Biochemist: Our target is a polyketide cyclase from Micrococcales, possibly just one domain of it, and the binder is a nanobody.

Target sequence: MIHDDIVSQETYWEVASVPVVTQGRAVIDVPASTAWALLADYANDPLWRKGVTRMDQRPQGLVCDGAHVVEELRILGRTVVTQIELHDVQPGTSFAWRAIDGPGAHGTRAIIPLGSARCEIRTYREITLRGLDRLLHPVVSWSMARTERDDLRRAAALVAEHAASR

Starting design: EVQLVESGGGLVQAGGSLRLSCVASGITISGNIMAWYRQPPGNERDWVATILGSVTAYADSVKGRFTVSRDNAKNTLYLQMNSLEPEDTATYYCWDKTNNIWGQGTLVTVSS

How does it sit?

Structural biologist: The prediction finds no settled position for it on the target. All structures and binding effects here are computed, and only experiments could confirm them. Numbering runs sequentially along each chain, without an antibody scheme, and each variant is compared with the template, the best design so far.

Biochemist: What does Y to P at position 58, in the binder's CDR2, do?

Structural biologist: It is predicted to weaken binding. Proline removes an aromatic ring and constrains the backbone, but neither design docks reliably, so contacts offer no explanation.

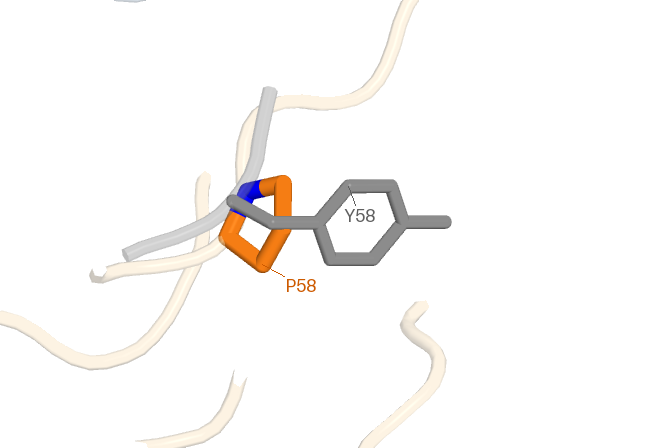
Y to P at position 58, with no target residue near enough to draw; close-ups show old side chains in gray, new ones in orange and target residues in blue. The close-ups each come from a single predicted structure, whose polar contacts are dashed; some don't hold up in repeat predictions, and the text doesn't count them.

Biochemist: And A to V at position 57, next door?

Structural biologist: That is computed to be unfavorable. The side chain becomes larger and branched, and the nanobody's placement remains uncertain.

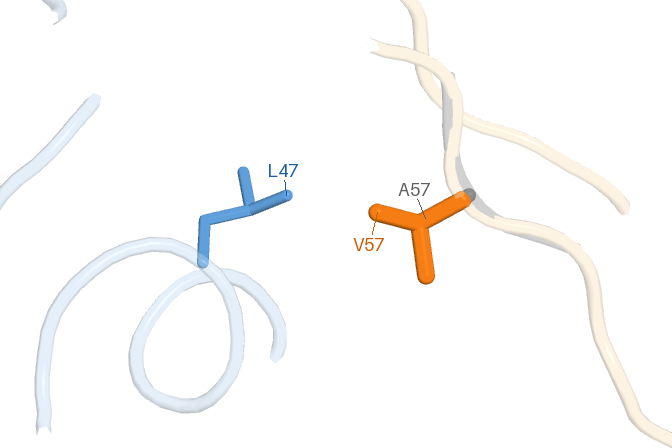
A to V at position 57 with target L47, the old binder overlaid on the new pose.

Biochemist: What about G to E at position 31 in CDR1, with G to V at position 53 in CDR2?

Structural biologist: Together they are predicted to weaken binding. Two flexible glycines give way to an acid and a hydrophobic branch, with no dependable interface to interpret.

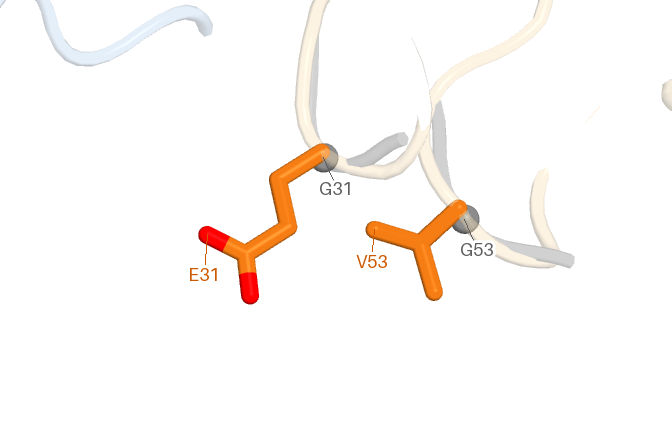
G to E at position 31 and G to V at position 53, the old binder overlaid on the new pose, with no target residue near enough to draw.

Biochemist: T to V at position 56 in CDR2, plus K to Y at position 97 in CDR3?

Structural biologist: This variant is computed to be unfavorable. It loses a hydroxyl at 56 and swaps a positive charge for a ring at 97. The pose stays unresolved, and neither change can be singled out.

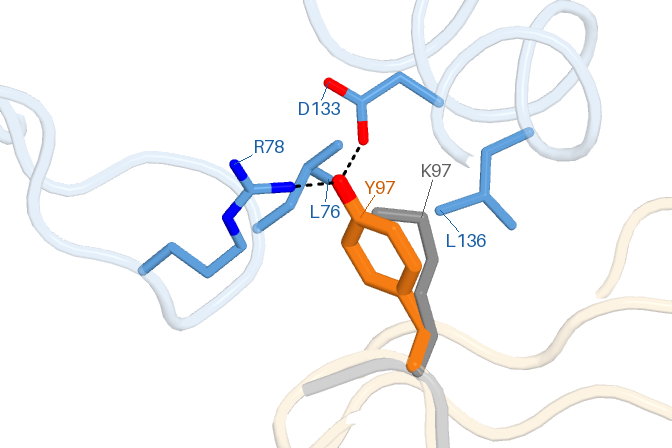
K to Y at position 97 with target L76, R78, D133 and L136, the old binder overlaid on the new pose.

Biochemist: How does G to D at position 31 fare alone?

Structural biologist: Binding is predicted to weaken. The short acidic side chain brings no trustworthy pose, leaving the cause unclear.

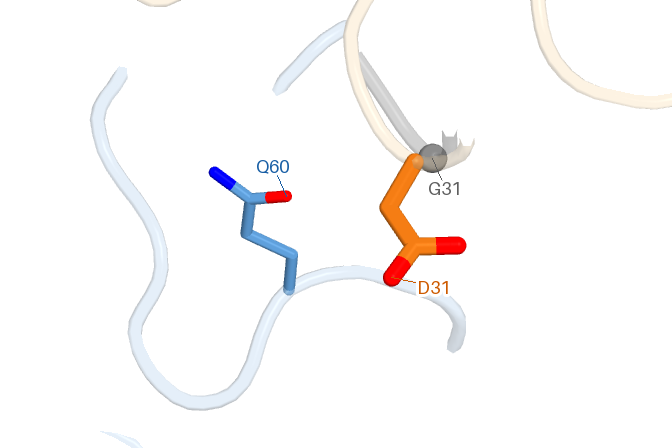
G to D at position 31 with target Q60, the old binder overlaid on the new pose.

Biochemist: Take G to A at position 31 with G to V at position 53.

Structural biologist: The pair is computed to be unfavorable. Both side chains are nonpolar, and docking is still uncertain. The starting design remains the template.

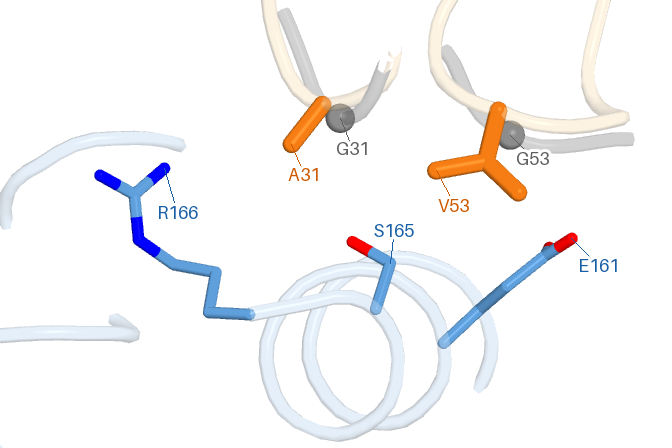
G to A at position 31 and G to V at position 53, with target E161, S165 and R166.

Biochemist: And G to N at position 31 with G to H at position 53?

Structural biologist: This is predicted to strengthen binding, and it becomes the template. The nanobody now takes a defined position against a target helix. Its N31 rests on target S165, while its H53 packs against target E161 and H162 and hydrogen-bonds to H162. Both new side chains can donate and accept hydrogen bonds, which plausibly suits this polar patch, though their contributions cannot be separated here.

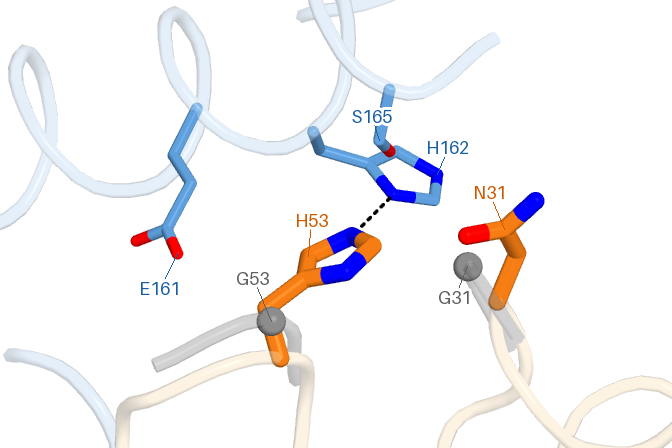
G to N at position 31 and G to H at position 53, with target E161, H162 and S165.

Biochemist: Within CDR2, what about L to Q at position 52 and V to L at position 55?

Structural biologist: They are predicted to weaken binding greatly. In the template, L52 lies against the target's helical leucines L38, L47 and L158, and V55 against L47 and L158. The variant loses that defined pose. A polar amide among leucines could be responsible, as could extra bulk at 55.

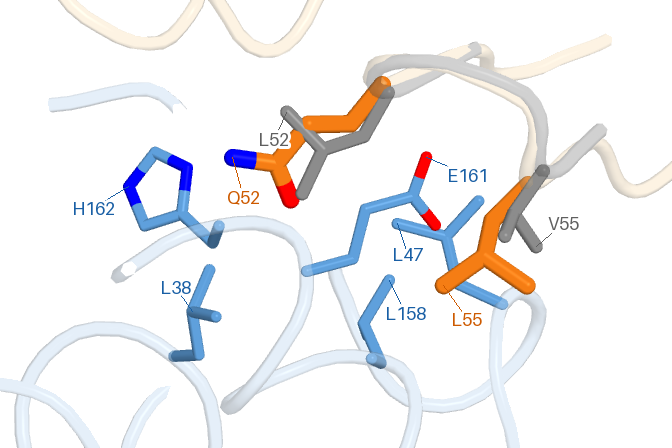
L to Q at position 52 and V to L at position 55, overlaid on the earlier pose, with target L38, L47, L158, E161 and H162.

Biochemist: What happens with V to A at position 55?

Structural biologist: It is computed to be strongly favorable, and we carry it forward. Valine touched target L47 and L158, whereas alanine touches only L47. Losing a contact doesn't itself explain the gain, but a smaller side chain may let the loop seat more comfortably.

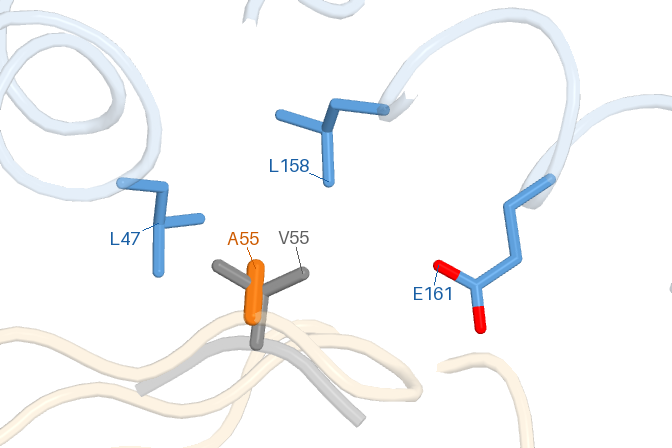
V to A at position 55, with target L47, L158 and E161.

Biochemist: Consider A to G at position 57 with Y to S at position 58.

Structural biologist: The combination is predicted to strengthen binding, so both join the template. A57 packed against target P46 and L47, which glycine only grazes. Y58 had no consistent partner, while serine brushes target V52 and T53. Less bulk or more flexibility may help CDR2 settle, but such faint contacts leave the reason open.

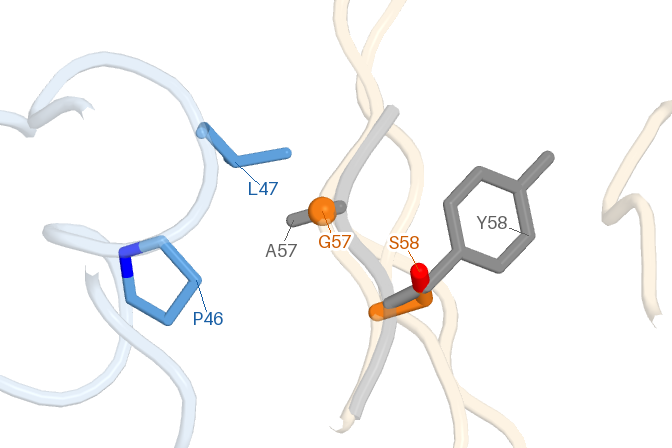
A to G at position 57 and Y to S at position 58, with target P46 and L47.

Biochemist: How about L to F at position 52?

Structural biologist: That is computed to be highly unfavorable. The template's leucine nestles among target L38, L47, L158 and H162, and with phenylalanine no reliable pose emerges. Both are hydrophobic, so the rigid ring's size or shape is the likely problem.

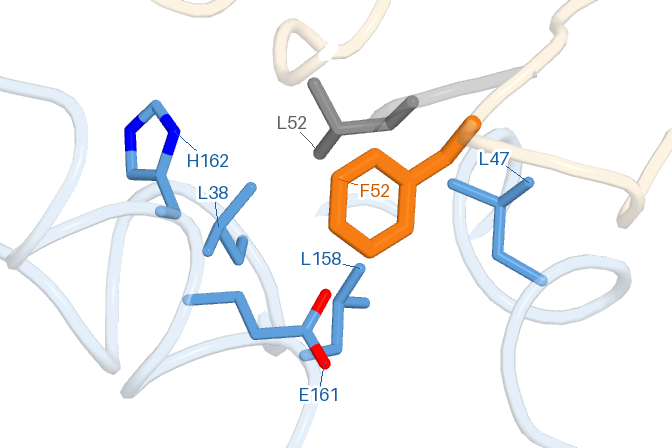
L to F at position 52, with target L38, L47, L158, E161 and H162.

Biochemist: And I to R at position 33 in CDR1, with L to W at position 52?

Structural biologist: A large weakening of binding is predicted. I33 only skimmed target L38 and N44, while arginine forms a salt bridge to D41 and a hydrogen bond to N44. Tryptophan keeps leucine's partners, and the binder's H53 and A55 now reach target L158. However, its N31 loses a hydrogen bond to the backbone of target S165. The bulky ring may shift the fit, though arginine could also be at fault. Added contacts need not mean a better interface.

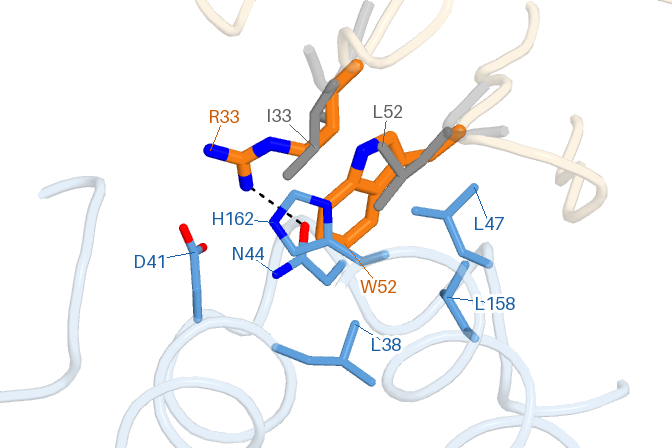
I to R at position 33 and L to W at position 52, with target L38, D41, N44, L47, L158 and H162.

Biochemist: What does L to E at position 52 give?

Structural biologist: It is predicted to weaken binding sharply. Leucine's packing against target L38, L47, L158 and H162 gives way to uncertain docking. Burying a carboxylate in such hydrophobic surroundings would probably be costly.

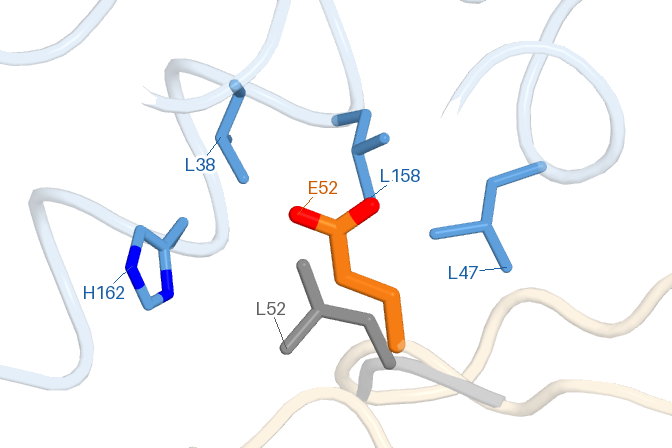
L to E at position 52, overlaid on the earlier pose, with target L38, L47, L158 and H162.

Biochemist: Over in CDR3, N to G at position 100?

Structural biologist: Predicted binding is essentially unchanged, and the template keeps asparagine. Neither residue makes lasting contact with the target, which fits the indifference.

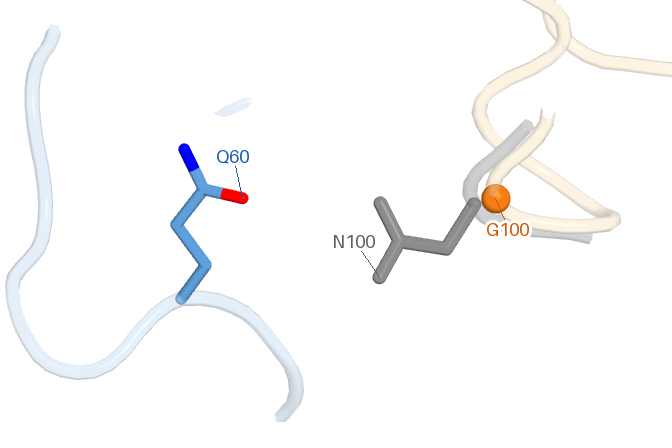
N to G at position 100, with target Q60.

Biochemist: What about H to A at position 53?

Structural biologist: The change is computed to be very unfavorable. The template's histidine packs against target E161 and H162 and hydrogen-bonds to H162 and S165. Alanine has neither the reach nor the polar atoms, and the defined pose disappears. This single change suggests that H53 is an anchor.

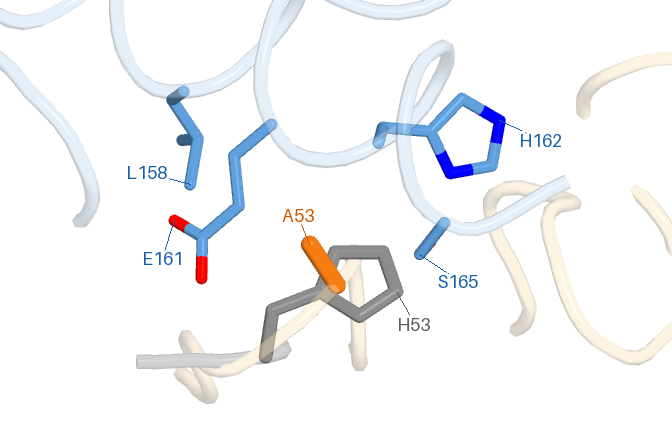
H to A at position 53, with target L158, E161, H162 and S165.

Biochemist: And T to I at position 50, in CDR2?

Structural biologist: It is predicted to strengthen binding, and it enters the template. Both residues pack against target L47. Isoleucine keeps the branched shape but replaces the hydroxyl with hydrocarbon, probably a better match for leucine.

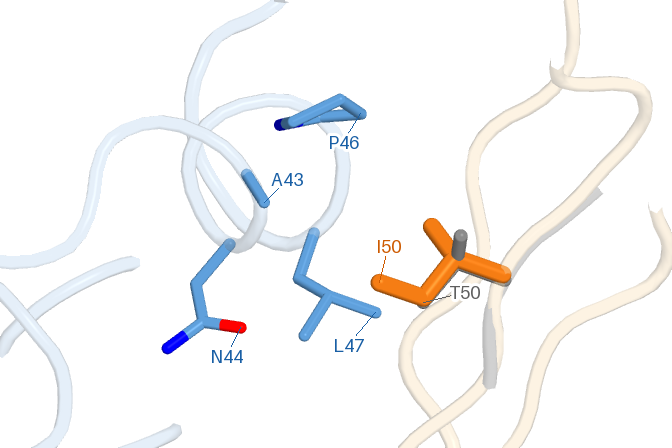
T to I at position 50, with target A43, N44, P46 and L47.

Biochemist: Which design comes out best overall?

Structural biologist: That variant, which carries N31, I50, H53, A55, G57 and S58. It has a confidently modelled interface and is predicted to bind far more strongly than the start.

Final design: EVQLVESGGGLVQAGGSLRLSCVASGITISNNIMAWYRQPPGNERDWVAIILHSATGSADSVKGRFTVSRDNAKNTLYLQMNSLEPEDTATYYCWDKTNNIWGQGTLVTVSS

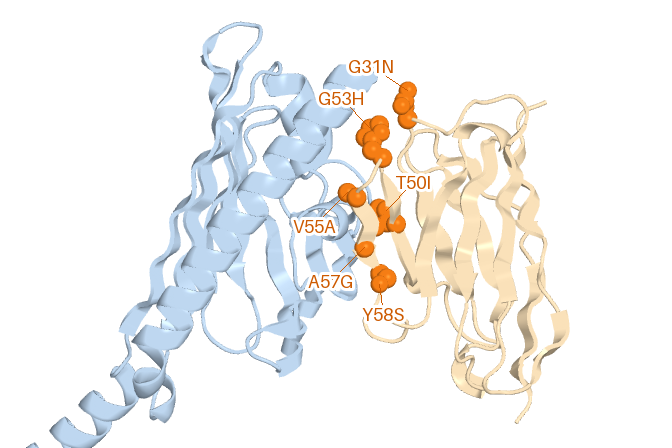
The final complex, with the target pale blue, the binder pale orange and side chains that differ from the start as orange spheres.

Biochemist: So what does this target want from a binder?

Structural biologist: The predictions favor hydrophobic CDR2 side chains of the right size against its helical leucines: L52 among target L38, L47, L158 and H162, with I50 and a small A55 on L47. Alongside, they favor hydrogen bonding, from binder H53 to target H162 and S165, and from binder N31 to S165. Small residues at 57 and 58 are favored as a pair.

The framework also takes part, although no variant alters it. Binder W47 packs against target P46, T53 and R54, and binder D60 touches T53 and forms a salt bridge to R74. In CDR3, K97 pairs with target D41.

The predictions argue against an acid or an aromatic ring at 52, a larger side chain at 55, and trimming away the histidine at 53.